The target is a bacterial YlxP-like protein.

Target sequence: MVVGILTVKLGIPGARSLKEKRKVVRSVKDRVKAKFNASIAEVANHDLHQTATLGVSVVSADAPHADSQLQKILSLINETALVSHVSTELLNINER

Starting nanobody, numbered sequentially along the chain: EVQLVESGGGVVQPGGSLRLSCAASGFTIRNYVLYWYRQAAGIERELIASILLDGRASYVDSVKGRFTISRDNSENTMYLQMNSLRAEDTGLYYCAAIGWSRPYSPDWGPDYWGQGTLVTVSS

Folding the sequences together gives this model.
Amino acid sequence: MVVGILTVKLGIPGARSLKEKRKVVRSVKDRVKAKFNASIAEVANHDLHQTATLGVSVVSADAPHADSQLQKILSLINETALVSHVSTELLNINER
Amino acid sequence: EVQLVESGGGVVQPGGSLRLSCAASGFTIRNYVLYWYRQAAGIERELIASILLDGRASYVDSVKGRFTISRDNSENTMYLQMNSLRAEDTGLYYCAAIGWSRPYSPDWGPDYWGQGTLVTVSS
């Protein structure tokens, strides 16, 4: 079993308030949930108007599939906002 | 010896075009997210464009429609095509790379930076 973790930092330079930022973040989360079996949440920078840090996790039978899912999720996020930073990690739970 | 080396900067009139290159050595760009930053005098370095492993790009509003980021994994090089240049585009342009399969860190930022190439748009 593989757990894939994607952490991204988004730029939302057009947001002039936390309300405008939250709308963009909600749109990203809804789009990811609609297309992927993934968990997604804002995990840092909650008080900033023009940046958001999102955490995403997926579960897969193998590492290539988990990695492919994370790349597709990142591509979907990139359609909505500028991705300034990216980090991934694959955790193998059933291997030594 | 890992390097990113920018080239293609120069002096150009407003409305003109330049194409910047960012050649990588010591690693392959295939598994990296790539970036262009710029820095005007007295201002913090700003991210202006990014390109994912699959070639999908993102831009700040100030350069959308004028700048195009691209990558050529076989040439191990990233490009920035800059059209309709304006005086406010004057600055030092840096390329940067972040590895796809790296864990999150509180110090997160690019794994590699270039030294920059100067672009001057003068009237």
């Amino acid at each position: 079993m593989v757990v894939g973790i994607l952490t991204v930092k988004l730029g939302i330079p057009g947001a002039r308030s936390l309300k405008e930022k939250r709308k963009v973040v909600r749109s990203v989360k809804d789009r990811v949930k609609a297309k992927f079996n993934a968990s997604i949440a804002e995990v840092a920078n909650h008080d900033l108007h023009q940046t958001a840090t999102l955490g995403v996790s997926v579960v897969s039978a193998d590492a290539p599939h988990a990695d492919s899912q994370l790349q597709k999720i990142l591509s979907l996020i990139n359609e909505t906002a500028l991705v300034s930073h990216v980090s991934t990690e694959l955790l193998n739970i059933n291997e030594r | 010896e890992v390097q990113l080396v920018e080239s293609g900067g120069g002096v150009v009139q407003p409305g003109g075009s330049l194409r910047l290159s960012c050649a990588a050595s010591g690693f392959t760009i295939r598994n990296y997210v790539l970036y262009w930053y710029r820095q005007a005098a007295g201002i913090e370095r700003e991210l202006i464009a990014s390109i994912l492993l699959d070639g999908r790009a993102s831009y700040v509003d100030s350069v959308k429609g004028r700048f195009t980021i691209s990558r050529d994994n076989s040439e191990n090089t990233m490009y920035l095509q800059m059209n309709s240049l304006r005086a406010e585009d004057t600055g030092l342009y840096y390329c940067a790379a972040i590895g796809w399969s790296r864990p999150y860190s509180p110090d997160w930022g690019p794994d590699y930076w270039g030294q920059g190439t100067l672009v001057t748009v003068s009237s």

All structures and changes in binding described here are computational predictions, and none has been checked by experiment.

The first mutant is W108->A, in the binder's CDR3, where the tryptophan lies across target strand residues T7, V8, K9, H85, V86 and S87. The mutation is expected to hurt. The mutant cannot be placed reliably on the target, so its contacts are unknown, but a methyl group presumably cannot cover the surface that the indole does.

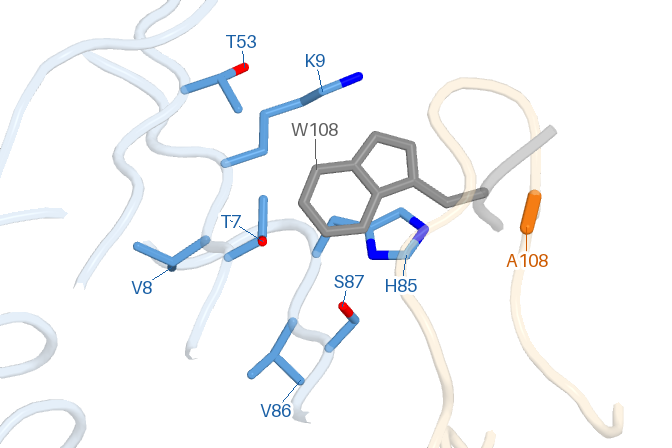
W108->A, with the old side chain in gray, the new one in orange, and target residues including T7, K9 and H85 in blue. Each close-up shows one of several predicted models, with close polar atoms joined by dashes; the discussion ignores those that don't recur across predictions.

W108->Q, also made on the starting design, offers the same strand residues a flexible amide. The modelled interaction gets much weaker. Again there is no trustworthy pose, though glutamine may both lose the ring's packing and bring a polar group that is costly to strip of water.

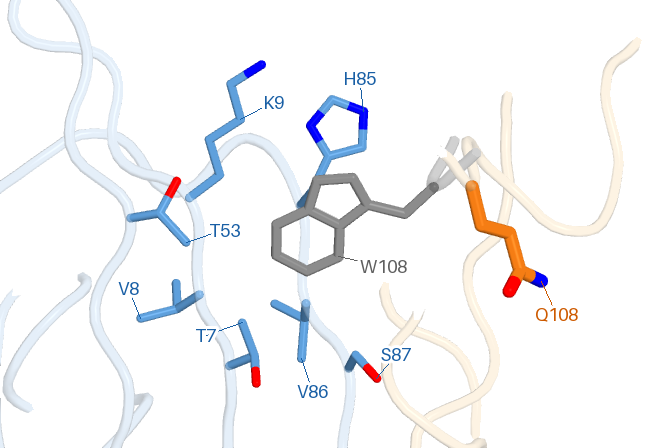
W108->Q beside target T7 to K9 and H85 to S87.

S101->R changes a CDR3 serine that only grazes target T88. This is expected to help greatly, and the mutant becomes the current lead. The arginine forms a salt bridge with D67 on the target's helix, hydrogen bonds to T88 and rests against L90, while binder R102 gains a hydrogen bond to the backbone of target V86. Length and charge together probably let R101 link helix and strand in a way that serine cannot.

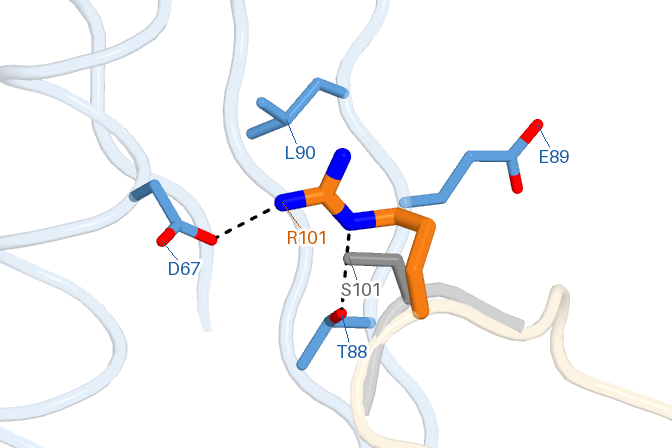
S101->R with target D67, T88, E89 and L90.

With R101 in place, W108->L substitutes a branched aliphatic group for the indole, which now touches target T53 as well as its earlier partners. Predicted binding weakens. The leucine makes only a hydrogen bond from its backbone to target H85, suggesting that hydrophobicity without a broad, flat face is not enough here.

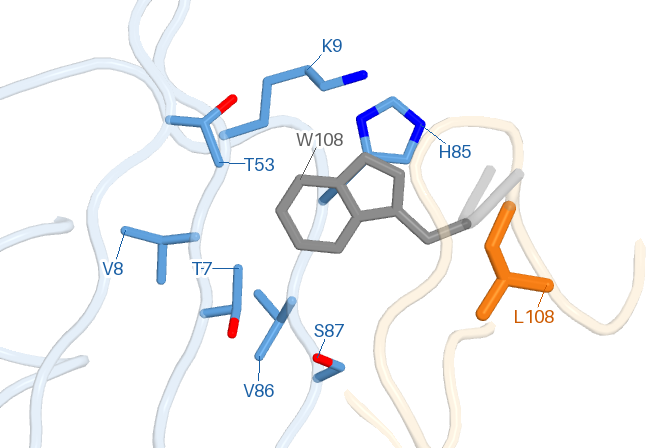
W108->L among target residues including K9, T53 and H85.

W108->F puts a smaller aromatic ring over that same stretch of the target's sheet. The modelled interaction gets weaker, so the current lead keeps its tryptophan. Phenylalanine still lies against target T7, H85, V86 and S87, and its backbone hydrogen bonds to H85, but it loses V8, K9 and T53. A single ring seems too small to span the patch.

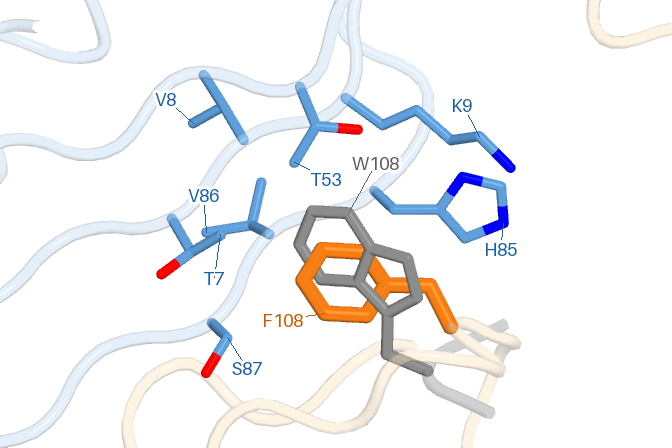
W108->F with target T7 to K9, T53 and H85 to S87.

In CDR2, L53->G removes a side chain that makes only glancing contact with Q71 on the target's helix. The change is expected to hurt. Glycine has no lasting contact with the target, but so little is lost that the contacts hardly explain the result. A more flexible loop is one possibility.

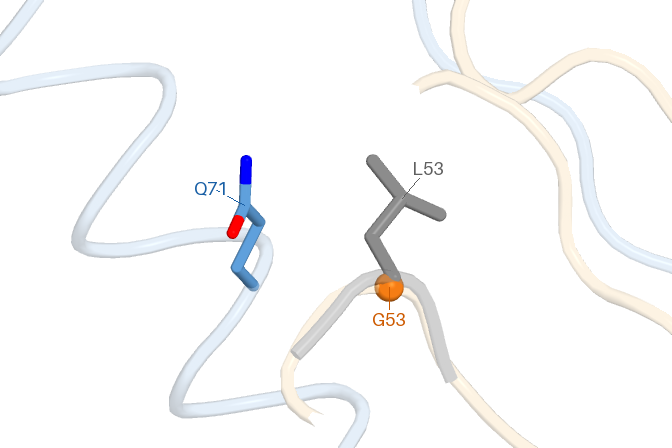
L53->G near target Q71.

R56->S shortens a CDR2 arginine that, in the current lead, hydrogen bonds to S75 on the target's helix. The modelled interaction gets stronger, and S56 is carried forward with R101. The serine merely brushes target S75 and N78, so new contacts do not account for the gain. Perhaps ordering and desolvating a long, charged side chain costs more here than its hydrogen bond returns.

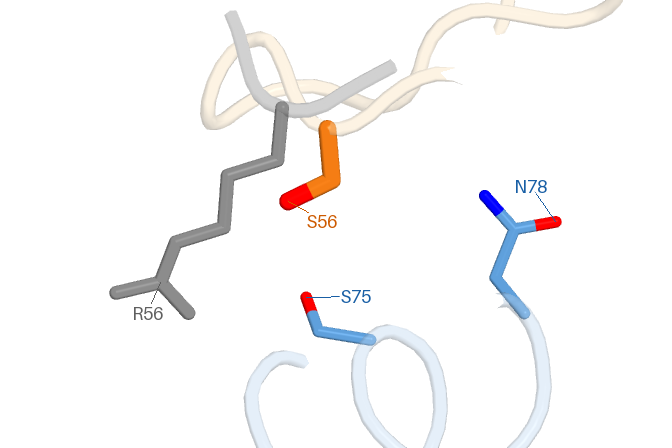
R56->S beside target S75 and N78.

G99->Y adds a large ring at a CDR3 position with no persistent target contact. Binding is predicted to weaken. The tyrosine finds no steady partner either, and its neighbour W100 loses its contact with target L6 and both its packing and its hydrogen bond with D67. Binder S50 gains a hydrogen bond to target N78 and R101 settles against target T88, but these apparently do not make up for disturbing W100.

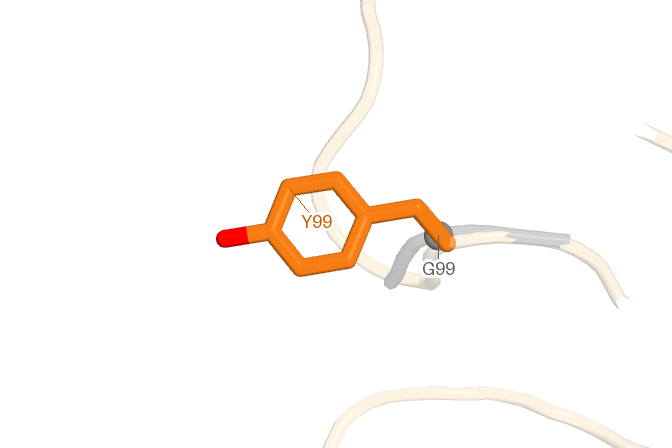
G99->Y, with no target residue near enough to be drawn.

W108->L is next made on the current lead carrying both S56 and R101, where the tryptophan still covers target T7 to K9, T53 and H85 to S87. It is expected to hurt in this background too. Leucine keeps only a faint contact with target H85, against which binder I98 now rests, and binder S58 trades its hydrogen bond to the backbone of target N78 for another to that residue. Lost coverage of the sheet is again the likely cause.

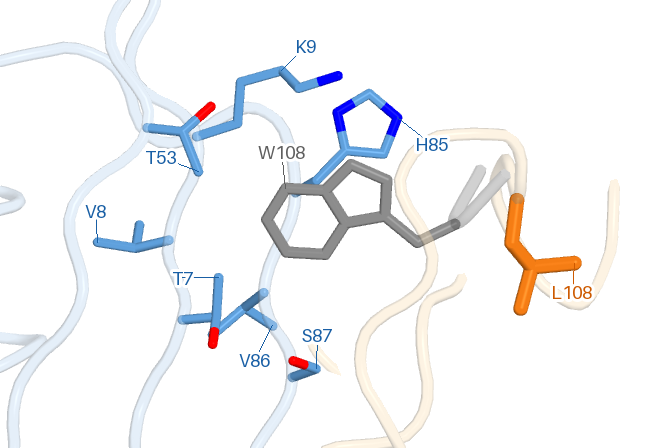
W108->L with target residues including T7, H85 and S87.

G109->A adds a methyl group to the next CDR3 residue, which lightly touches target H85. The modelled interaction becomes far weaker. Alanine touches H85 just as lightly, but binder R102 loses its hydrogen bond to the backbone of target V86, and W108 loses target T53. New contacts from binder S56 to target N78 and from I98 to target H85 do not appear to compensate. Glycine may permit a backbone shape or a close fit that positions the rest of the loop.

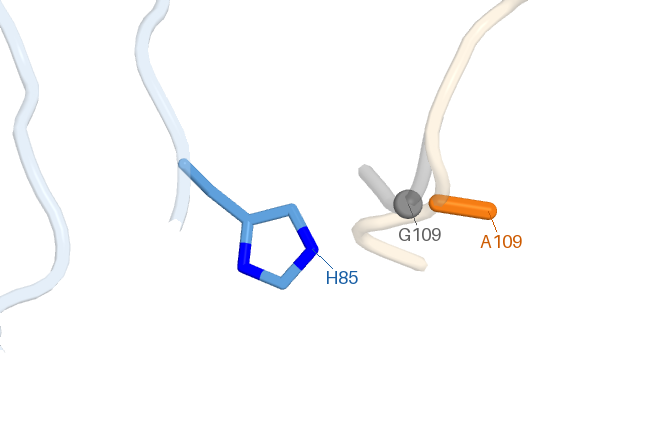
G109->A next to target H85.

R102->Y replaces a CDR3 arginine whose side chain hydrogen bonds to the backbone of target V86, while its own backbone bonds to target S87 and to the backbone of T88. This mutation is expected to hurt badly. Tyrosine preserves the bonds to S87 and T88 but not the one to V86, and binder R101 and W108 lose target L90 and T53, respectively. The arginine's long reach probably helps fasten the loop along the strand.

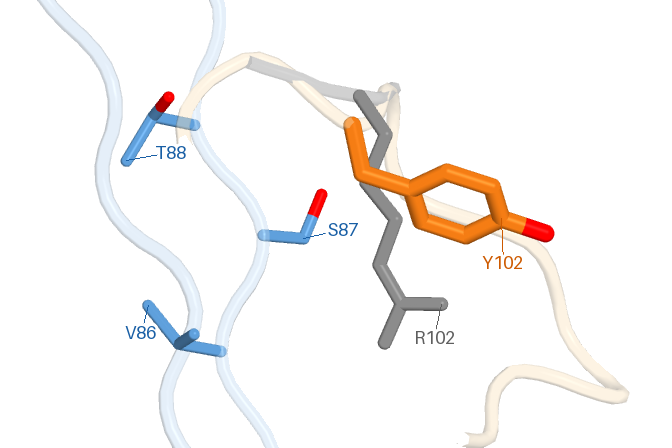
R102->Y along target V86, S87 and T88.

P103->G swaps out a CDR3 proline that skims target S87, T88 and E89. The computed interaction is weaker than that of the current lead. The glycine backbone hydrogen bonds to target S87, and the backbone of binder S56 to target N78, so the contacts offer no explanation. Proline may be useful mainly for stiffening the loop.

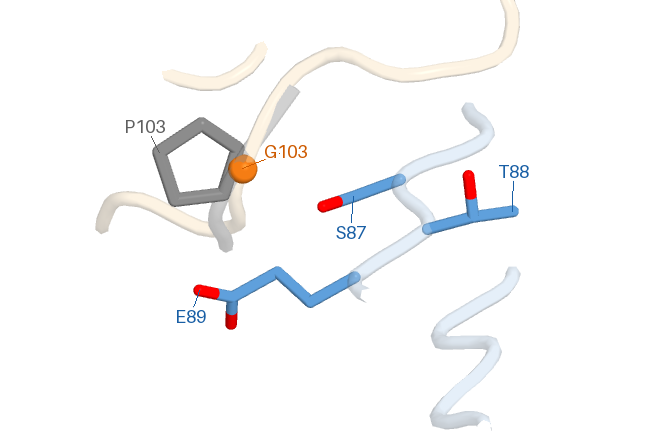
P103->G with target S87, T88 and E89.

W108->Y presents a phenol to the sheet surface that the indole covers, around target K9, T53 and H85. Predicted binding falls sharply. Tyrosine is left with only a marginal contact to H85, although binder I98 and Y104 gain packing against target H85 and S87, respectively. As with glutamine, a polar tip may add a penalty to the loss of coverage.

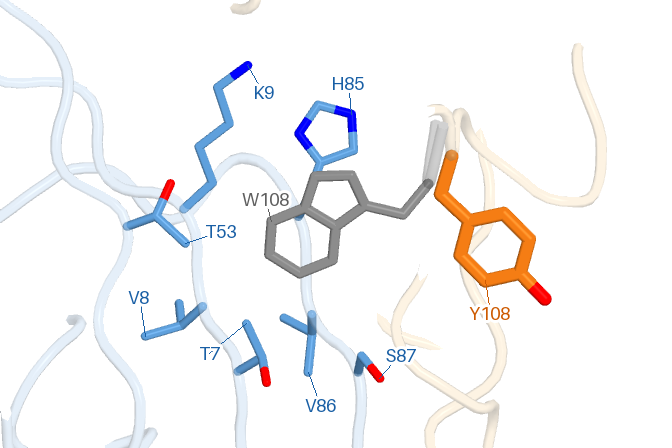
W108->Y facing target residues including K9, T53 and H85.

R102->M keeps a long, flexible side chain but removes the guanidinium group that bonds to the backbone of target V86. The modelled interaction gets much weaker. Methionine retains only the main-chain bonds to target S87 and T88, while binder W100 loses target L6 and W108 loses target T53. Both replacements for R102 give up the V86 bond, which suggests that this position needs arginine's hydrogen-bonding end as well as its length.

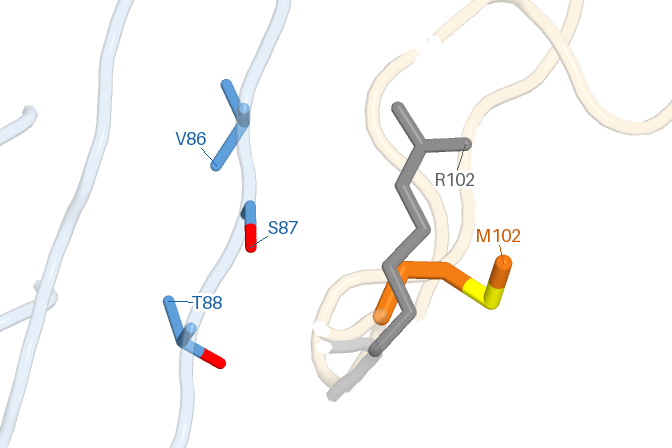
R102->M beside target V86, S87 and T88.

Back in CDR2, L53->F enlarges the leucine that just reaches target Q71. It is expected to hurt a great deal. The ring actually sits more fully against Q71, and binder I98 gains contact with target H85, so the contacts do not explain the loss. Taken with the glycine mutant, this may mean that the loop is best served by a medium-sized side chain.

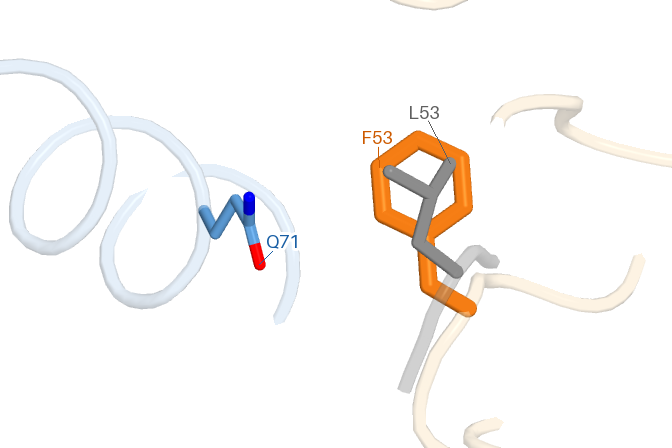
L53->F near target Q71.

I98->W puts an indole near the base of CDR3, where isoleucine rests against target V86. The result is a much weaker modelled interaction. Tryptophan contacts target H85 and V86 and hydrogen bonds to the V86 backbone, but binder R102 loses its own bond to that backbone, and S58 loses its bond to the backbone of target N78. The bulky ring may displace the arginine from the partner they would share.

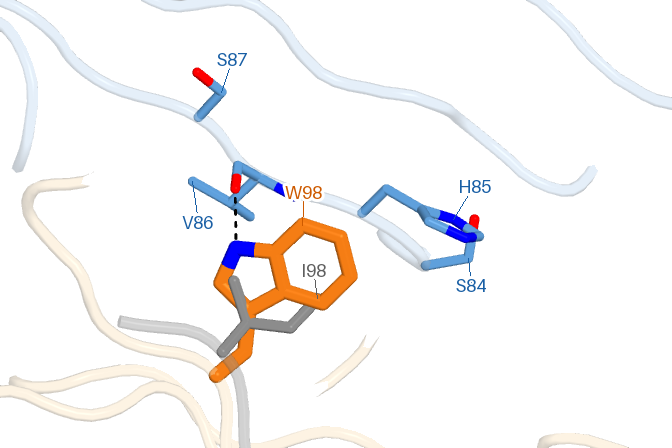
I98->W with target S84, H85, V86 and S87.

Y35->F removes the hydroxyl from a CDR1 tyrosine that leans on target S84 and hydrogen bonds to its backbone. The mutation is expected to help, and this mutant becomes the current lead. The ring stays against S84, while binder S50 gains a hydrogen bond to the backbone of target V83. Target N78 gains a bond from the backbone of binder S56 and changes how it bonds to S58, and binder W100 loses target L6. Dropping the hydroxyl may ease desolvation and let CDR2 settle more comfortably.

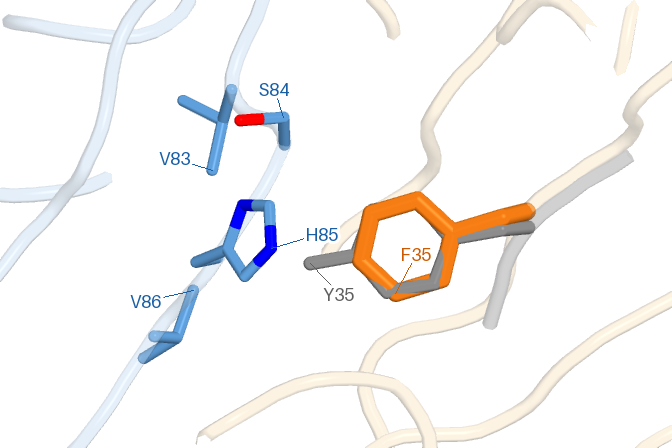
Y35->F beside target V83, S84, H85 and V86.

The best design overall carries Y35->F, R56->S and S101->R. Its interface is modelled with confidence, and it is predicted to bind far more strongly than the starting nanobody.

Final sequence: EVQLVESGGGVVQPGGSLRLSCAASGFTIRNYVLFWYRQAAGIERELIASILLDGSASYVDSVKGRFTISRDNSENTMYLQMNSLRAEDTGLYYCAAIGWRRPYSPDWGPDYWGQGTLVTVSS

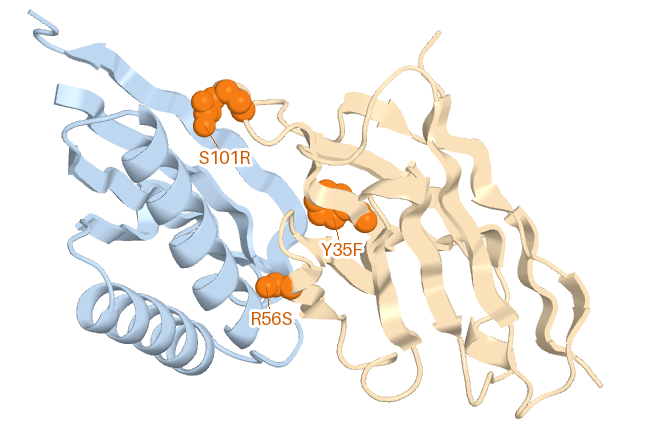
The whole final complex, with the target in pale blue, the binder in pale orange and the side chains that differ from the start as orange spheres.

Against this target, the predictions favor a CDR3 that runs along the strand from H85 to L90 and reaches out to either side. At binder position 108 they favor tryptophan, which spans the sheet, and at 101 an arginine that can pair with target D67. Arginine is also preferred at 102, where it bonds to the backbone of target V86. Binder W100 sits between the target's helix and strand and looks central, although no mutant tests it directly. Outside CDR3, the models prefer phenylalanine to tyrosine at binder position 35, against target S84, and a small serine to arginine at 56, beside the helix.

The predictions also favor keeping binder residues that touch the target little but may shape the loops: glycine at 99 and 109, proline at 103 and leucine at 53. They disfavor smaller or polar substitutes for W108, and large aromatic side chains at binder positions 53, 98 and 99, even where these add contacts of their own.